# Fitting a nanobody to 2-deoxy-D-gluconate 3-dehydrogenase

How do you grip a surface that is both oily and charged? This site on 2-deoxy-D-gluconate 3-dehydrogenase mixes leucine, methionine and tryptophan with arginine and glutamate, across helices and loops. A binder has to cover the nonpolar groups without stranding charges away from water or a partner.

Target sequence, possibly one domain of the enzyme: MVPRRRGKIINFCSLLTFQGGLTVPAYAAAKGALGQLTKALSNEWSSANVQVNGIVPGYIATDMNERLLADPVRLRQISERIPAGRWGAPRDFAGPAVFLASAASQYVCGELLVVDGGWMGR

Starting nanobody: QVQLVETGGGLVQPGGSLRLSCTASGFDFEYNFMTWYRQAPGKQRELVAVIGLSDSAKNYTDSVRGRFTISRDNTKNMVYLQMNSLKPEDTAVYYCNVVTNRSWGQGTQVTVSS

Predicted starting complex, target first:
């Protein structure tokens, strides 16, 4: 009997995987590299039934943000520009994570799934 | 659509306390930041406090820090502002809002008079 290989790897990326940002070039480069690593590992491991994908979160209303809550001009600017009309919450990532971790995503390989309330599509 | 109803204002002496309440509807309350603003006569509306999705993420403008406390009840779709040690300069119409909304409710008048 041959054991069946099965694996799911989900990398948490950043909007900076696709966008350069300001004042954070080393962080942007590292996040760009994580996007490429997701694809490279998918290329290496997909035939072994290991799916490697990534989630790219938008602006999430969590503890991120003592600095941002202290900057009400910036907070308003960001909040007004999210097409979904709200910030993301941790619960918004439960479905995407379950999907990418489950048998429902067996043909999803090397994908960077953007979960950002439409931010990047503006 | 978005509806915001502020209550709890009134006339109070300096050093007194008031608790403002805001009933919110027409949006997904539990996934939105909530705010309190105020507008004194002849002045622009200014931020007073902001709260994240839970009581663990709050901030205040400097002039009210230590005296005012923002809180929320996600089961009732309500946000509150506990105002202690009130001063005459706190006299204003107080408004709650969700950070993504550009429209305002009627507000509630707070008057601190010596």
């Amino acid at each position: 009997m041959v054991p069946r290989r099965r694996g799911k790897i989900i990398n948490f990326c950043s909007l900076l995987t696709f966008q350069g940002g300001l004042t954070v070039p080393a962080y942007a480069a590292a996040k760009g590299a994580l996007g490429q690593l997701t694809k490279a590992l998918s290329n290496e491991w997909s035939s072994a039934n290991v799916q490697v994908n990534g989630i790219v979160p938008g602006y999430i209303a969590t503890d991120m943000n003592e600095r941002l809550l202290a900057d009400p001009v910036r907070l308003r600017q960001i909040s007004e520009r999210i097409p979904a009309g709200r910030w993301g919450a941790p619960r918004d990532f439960a479905g995407p994570a379950v999907f990418l971790a489950s048998a429902a995503s067996q043909y999803v390989c090397g994908e960077l799934l953007v979960v950002d309330g439409g931010w990047m599509g503006r | 659509q978005v509806q915001l109803v502020e209550t709890g204002g009134g006339l109070v002496q300096p050093g007194g306390s008031l608790r403002l309440s805001c009933t919110a509807s027409g949006f997904d309350f539990e996934y939105n930041f909530m705010t309190w603003y105020r507008q004194a006569p002849g002045k622009q509306r200014e931020l007073v406090a902001v709260i994240g999705l839970s009581d663990s993420a709050k901030n205040y403008t400097d002039s009210v820090r230590g005296r005012f406390t923002i809180s929320r009840d996600n089961t009732k779709n309500m946000v509150y502002l506990q105002m202690n040690s009130l001063k005459p300069e706190d006299t204003a119409v107080y408004y709650c809002n969700v950070v993504t909304n550009r429209s305002w409710g009627q507000g509630t008048q707070v008057t601190v008079s010596s």

Every structure and outcome here is computed, so each verdict on binding is a prediction and none is a measurement. Numbering runs sequentially along each chain, not by an antibody scheme. Mutations are always in the binder, and each candidate is built on the best design so far and compared with it.

## L53Y

The binder's Leu53, in CDR2, rests against target Ala61. Would L53Y be expected to raise or lower binding?

Prediction: Neither; binding likely stays about the same, so the starting design stands.

Tyr53 keeps the Ala61 contact and reaches target Thr62, while binder Phe33 picks up target Met64. Touching more of the target does not necessarily make a better interface.

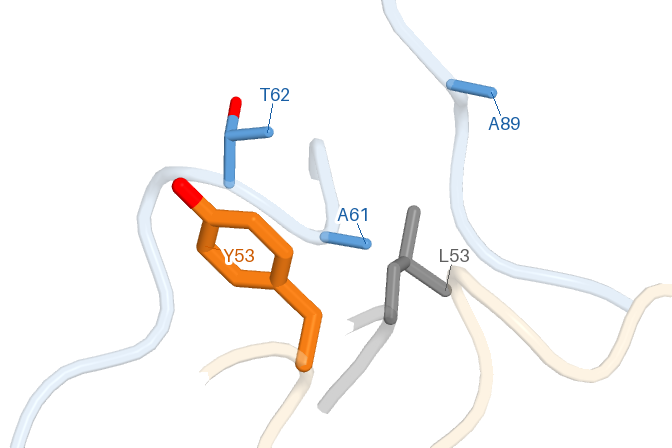
L53Y beside target Ala61, Thr62 and Ala89, with the old side chain gray, the new one orange and target residues blue. Dashes in these pictures mark polar contacts in a single prediction; the text goes by what most predictions agree on, which may be fewer bonds.

## F33P and L53F

The binder's Phe33, in CDR1, lies against target Ala61, Leu75 and Trp87, and Leu53 also touches Ala61. With F33P and L53F together, would the binder hold on more firmly?

Prediction: Yes, far more firmly. Both mutations are carried forward.

Pro33 keeps only Leu75, while Phe53 spreads over Ala61, Met64 and Trp87. Shrinking one residue may make room for the other's ring. Elsewhere, binder Asp28 gains a salt bridge to target Arg86, and the backbones of binder Tyr31 and target Trp87 form a hydrogen bond, though binder Asn59 loses its bond to the backbone of target Leu69. This candidate alone cannot divide the credit between the mutations.

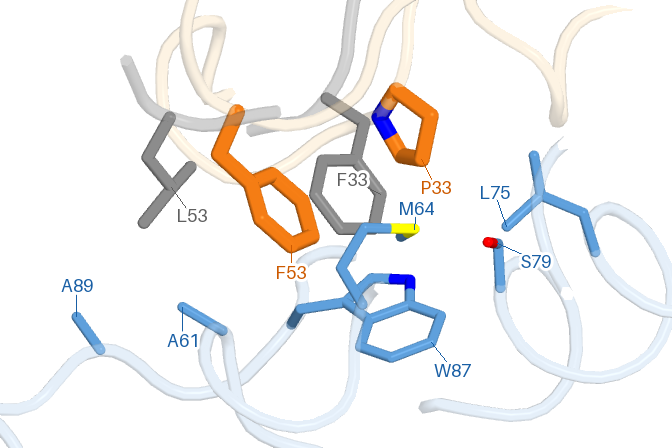
F33P and L53F with target Ala61, Met64, Leu75 and Trp87.

## R102N

The binder's Arg102, in CDR3, forms a salt bridge with target Glu80 but also presses against the like-charged Arg76. Is binding worse or better with R102N?

Prediction: Neither; it is about unchanged, and Arg102 stays.

Asn102 gives up the salt bridge and hydrogen-bonds to Arg76. Losing an attraction plausibly offsets relieving a repulsion and adding a bond.

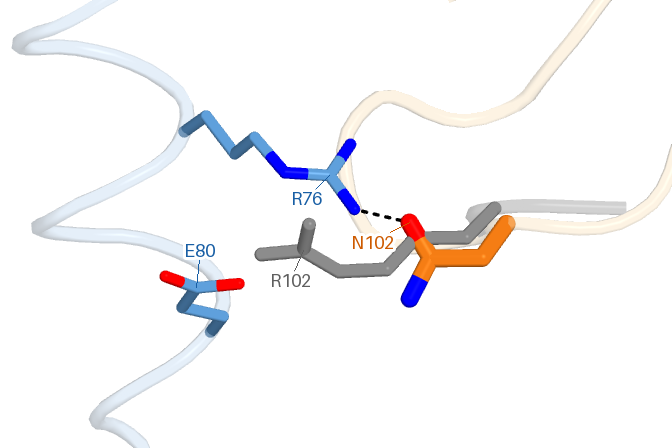
R102N near target Arg76 and Glu80.

## Y31W

The binder's Tyr31, in CDR1, contacts target Ala61, Arg86, Trp87, Ala89 and Arg91, and shares a backbone hydrogen bond with Trp87. What is your call on Y31W: keep, cut or indifferent?

Prediction: Keep; modelled binding improves, and Trp31 joins the best design so far.

Trp31 preserves the backbone bond and trades packing against Trp87 for packing against target Pro90. The broader indole probably covers this stretch better, since alanine, proline and the carbon stems of arginines all offer nonpolar surface.

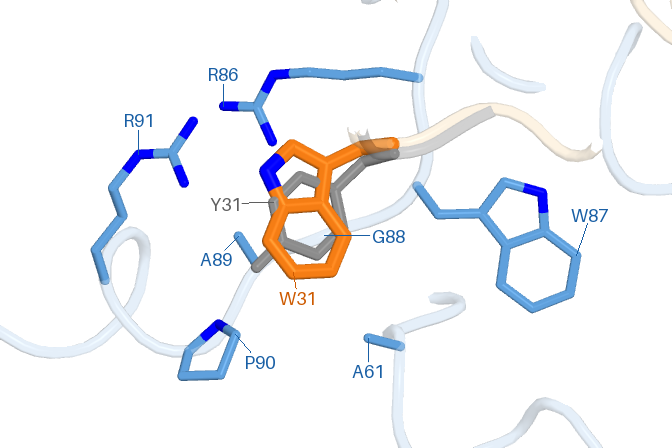
Y31W among target Ala61, Arg86, Trp87, Ala89, Pro90 and Arg91.

## F53S

The binder's Phe53 sits against target Ala61, Met64 and Trp87. Should F53S raise or lower binding?

Prediction: Lower it, most likely. Phe53 stays.

Ser53 only grazes Ala61 and Met64 and does not reach Trp87. Binder Pro33 gains contact with Met64, but that apparently cannot make up for the nonpolar surface the ring covered.

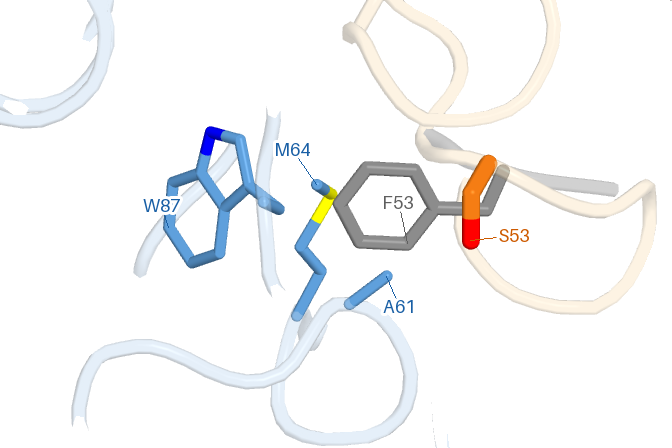
F53S with target Ala61, Met64 and Trp87.

## N32R

The binder's Asn32, in CDR1, hydrogen-bonds to the backbone of target Gly85. Would N32R give a firmer hold?

Prediction: No, a far weaker one. Asn32 is retained.

Arg32 loses the bond and merely brushes Gly85 and Arg86. Target Arg86 also loses its salt bridge with binder Asp28 and its contact with Trp31. New contacts, from binder Pro33 to target Met64 and Phe53 to Thr62, do not compensate. A long, positive side chain beside Arg86 probably disturbs this whole group.

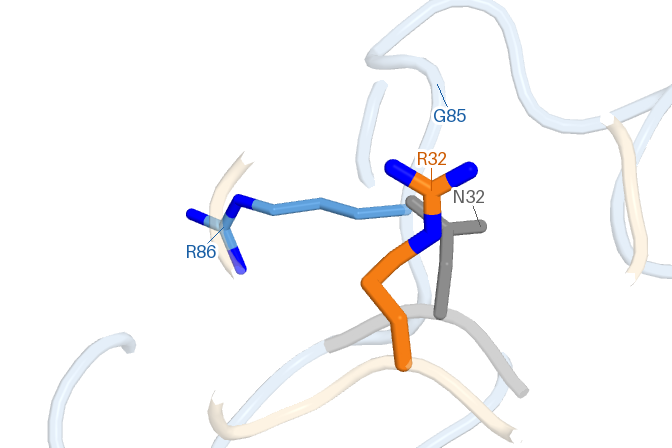
N32R next to target Gly85 and Arg86.

## I51P and R102I

The binder's Ile51, in CDR2, is only just in reach of target Leu69, while Arg102 lies against Arg76 and pairs with Glu80. Is binding better or worse with I51P and R102I?

Prediction: Much worse, and neither mutation is adopted.

The model finds no convincing bound arrangement, so there are no new contacts to read. Proline lacks a backbone NH and could distort the strand leading into CDR2, while isoleucine offers nothing to the target's charges. Either or both could be responsible.

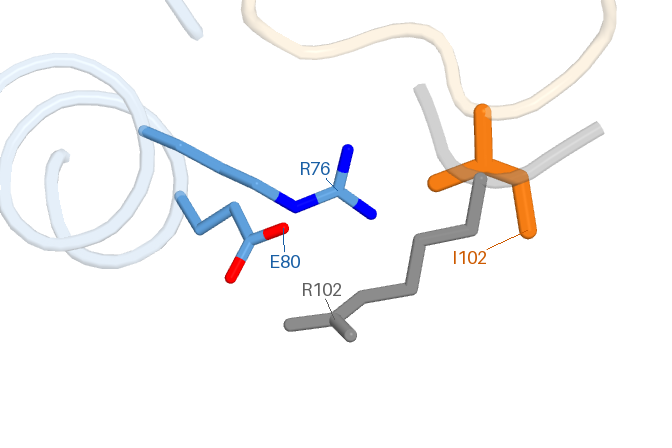
R102I with target Arg76 and Glu80.

## F53Q

The binder's Phe53 covers target Ala61, Met64 and Trp87. Would you keep F53Q, cut it or be indifferent?

Prediction: Cut; computed binding worsens.

Of those partners, Gln53 holds only Ala61. Binder Pro33 picks up Met64 and Asn59 picks up target Glu66, without making good the loss. Glutamine has more reach than serine, but its polar amide seems a poor substitute for a flat, nonpolar face.

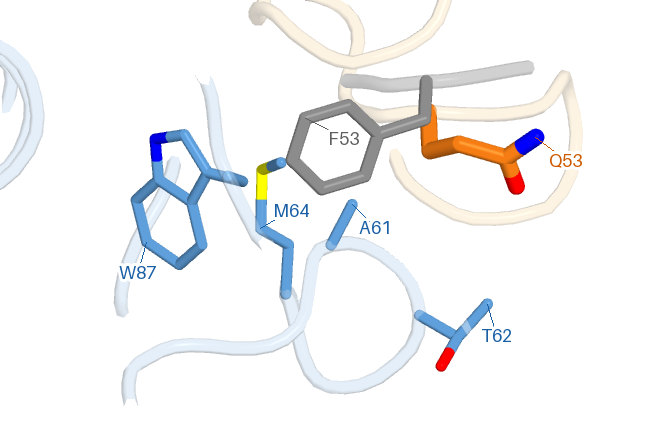
F53Q with target Ala61, Thr62, Met64 and Trp87.

## F53L

F53L returns the binder's original leucine to the position where Phe53 meets target Ala61, Met64 and Trp87. Would you expect binding to rise or fall?

Prediction: It most likely falls a long way, so Phe53 remains.

Leu53 touches Ala61 and Met64 but misses Trp87. Although binder Pro33 gains Met64, Trp31 loses Ala61 and Asp28 loses its salt bridge to target Arg86. This reversal isolates position 53: with Pro33 and Trp31 present, being nonpolar is not enough, and the ring may help seat CDR1. Side-chain size alone does not explain why leucine fares worse than serine or glutamine.

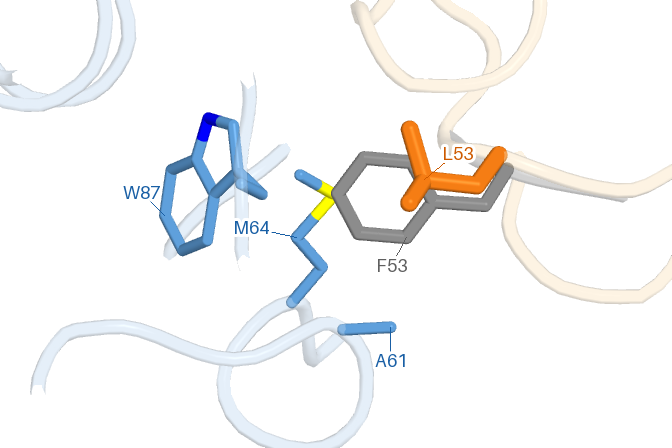
F53L with target Ala61, Met64 and Trp87.

## E30D

The binder's Glu30, in CDR1, forms a salt bridge with target Arg91 in the starting design but now only skims it. With E30D, would the binder hold more firmly?

Prediction: No, about as firmly as before. Glu30 stays.

The shorter Asp30 makes no lasting contact with the target. There was probably little left to lose.

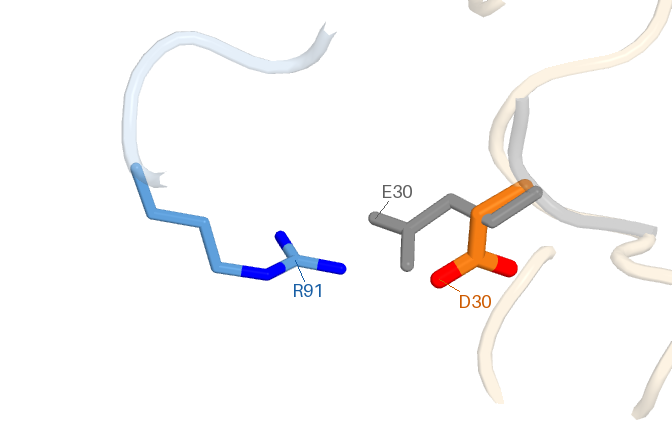
E30D near target Arg91.

## T100K

The binder's Thr100, in CDR3, lies against target Ser79 and Glu80. Is binding worse or better with T100K?

Prediction: Better, and Lys100 is carried forward.

Lys100 keeps both contacts and adds a hydrogen bond to the backbone of target Gly85, a partner that Thr100 had in the starting design. Binder Pro33 gains target Met64, while Asn59 loses target Ala70. The hydrogen bond is a plausible source of the gain. A positive charge near Glu80 may also help, although no salt bridge from Lys100 appears.

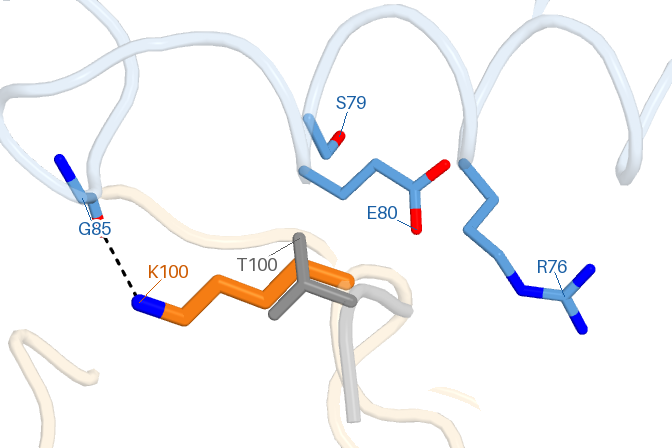
T100K with target Arg76, Ser79, Glu80 and Gly85.

## F53L and R102N

The binder's Phe53 contacts target Ala61, Met64 and Trp87, and Arg102 contacts Arg76 and Glu80. What is your call on F53L with R102N: keep, cut or indifferent?

Prediction: Cut both; modelled binding worsens sharply.

No reliable complex emerges. Tested singly on earlier designs, R102N changes little and F53L is very costly, so the missing ring is the likelier cause.

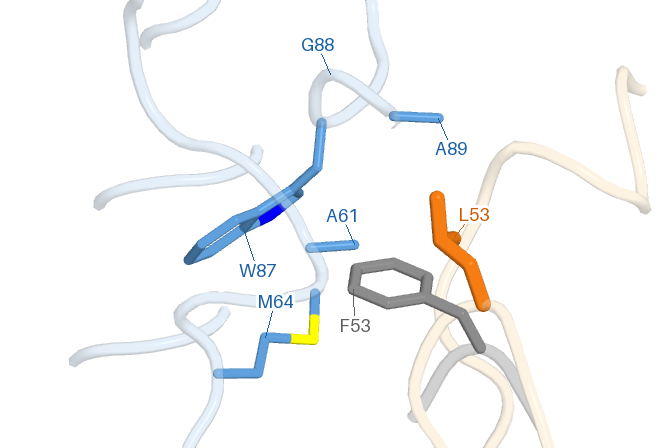
F53L with target Ala61, Met64, Trp87, Gly88 and Ala89.

## F53E

F53E places a carboxylate where the binder's Phe53 meets target Ala61, Met64 and Trp87. Should that raise or lower binding?

Prediction: Lower it greatly, most likely. Phe53 is kept.

The model cannot place this binder with confidence. Beyond removing the ring, the mutation would presumably push a charge against nonpolar residues that cannot repay it for shedding water.

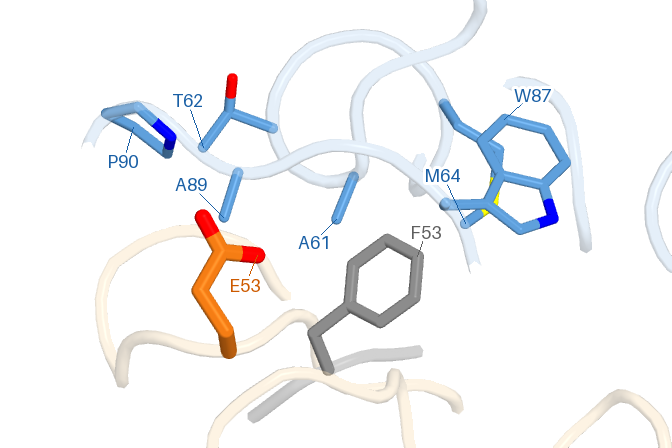
F53E with target Ala61, Thr62, Met64 and Trp87.

## N59I

The binder's Asn59, in CDR2, leans on target Leu69. Would N59I tighten the hold?

Prediction: No, the hold is about as firm as before, and Asn59 stays.

Ile59 touches target Glu66 and Ala70 as well as Leu69, but binder Val50 loses its own contact with Leu69. The packing seems to be redistributed with no net gain.

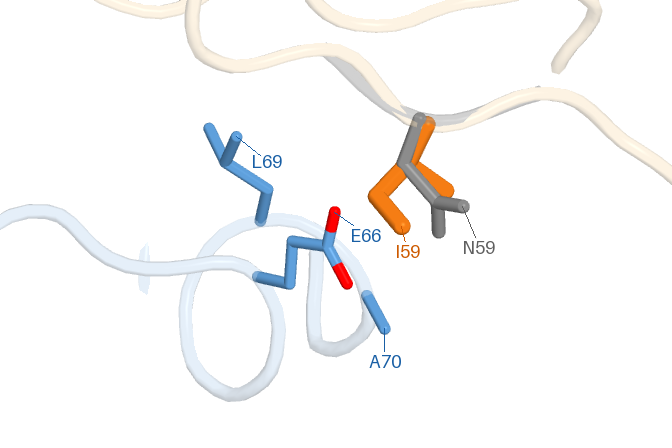
N59I with target Glu66, Leu69 and Ala70.

## G52I and K58W

In the binder's CDR2, Gly52 lightly touches target Met64 and Leu69, and Lys58 grazes Leu69. Is binding better or worse with G52I and K58W?

Prediction: Far worse, so both are dropped.

No trustworthy binding arrangement is found. A branched side chain in place of glycine could crowd the interface or shift neighbouring Phe53, and tryptophan adds further bulk. Their effects cannot be separated here.

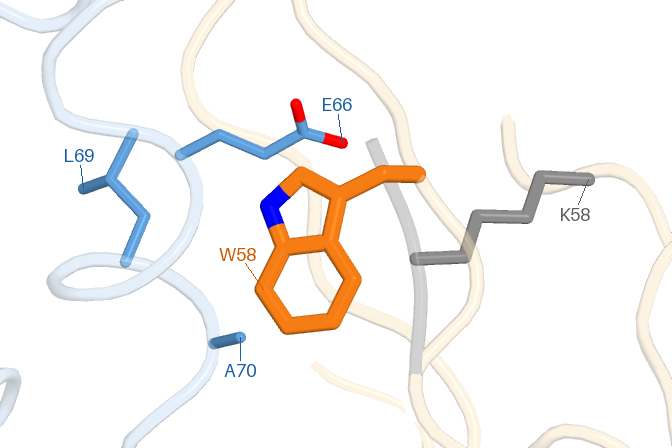
K58W near target Glu66, Leu69 and Ala70.

## E30P and N101L

The binder's Glu30 makes only glancing contact with target Arg91, and Asn101, in CDR3, has no consistent partner on the target. Are E30P and N101L a keep, a cut or a matter of indifference?

Prediction: Cut; computed binding is much worse.

The model again settles on no dependable complex, and the sparse original contacts do not explain why. Either mutation might reshape its loop and displace neighbours such as Trp31 or Lys100.

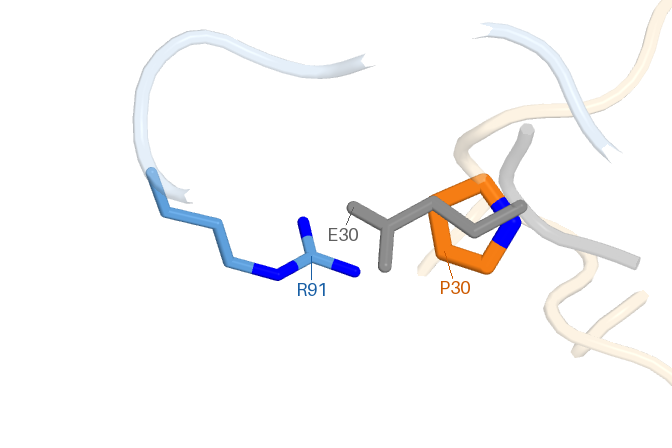
E30P near target Arg91.

## The resulting design

The best design overall carries Y31W, F33P, L53F and T100K. It is predicted to bind far better than the starting nanobody, and its interface is modelled with confidence.

Final sequence: QVQLVETGGGLVQPGGSLRLSCTASGFDFEWNPMTWYRQAPGKQRELVAVIGFSDSAKNYTDSVRGRFTISRDNTKNMVYLQMNSLKPEDTAVYYCNVVKNRSWGQGTQVTVSS

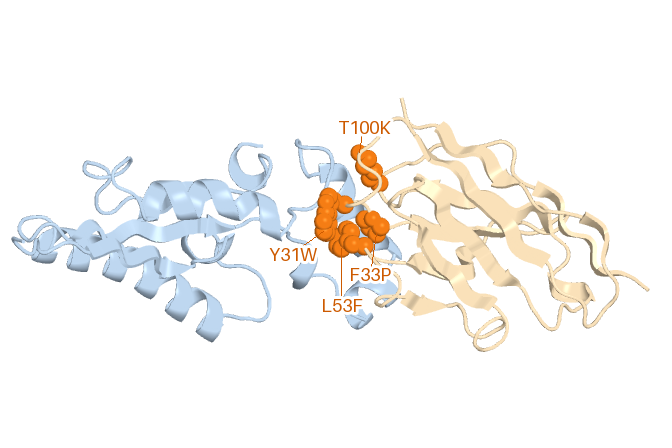
The final complex, with the target pale blue, the binder pale orange and side chains that differ from the start shown as orange spheres.

## What this target wants

The predictions favor aromatic faces on the target's nonpolar surface. The clearest case is phenylalanine at binder position 53, covering target Ala61, Met64 and Trp87, alongside a compact Pro33 on Met64 and Leu75. Serine, glutamine, leucine and glutamate all do worse at 53, and tyrosine brings no gain while Phe33 is present. At position 31, tryptophan is preferred to tyrosine against target Ala61, Arg86, Ala89 and Pro90.

Around these rings, the favored design supplies polar partners: Asp28 for target Arg86, and Asn32 and Lys100 for the backbone of target Gly85. Binder Leu47, Val50 and Val99, never varied, add nonpolar contact with target Pro72, Leu69 and Leu75 respectively. Positions 30, 59 and 102 tolerate aspartate, isoleucine and asparagine respectively, with no predicted benefit.

The predictions argue against losing the ring at 53 or placing arginine at 32, beside target Arg86. They also suggest caution with proline at 30 or 51 and added bulk at 52 or 58, even where the old residue hardly meets the target, although those mutations are tested only in pairs.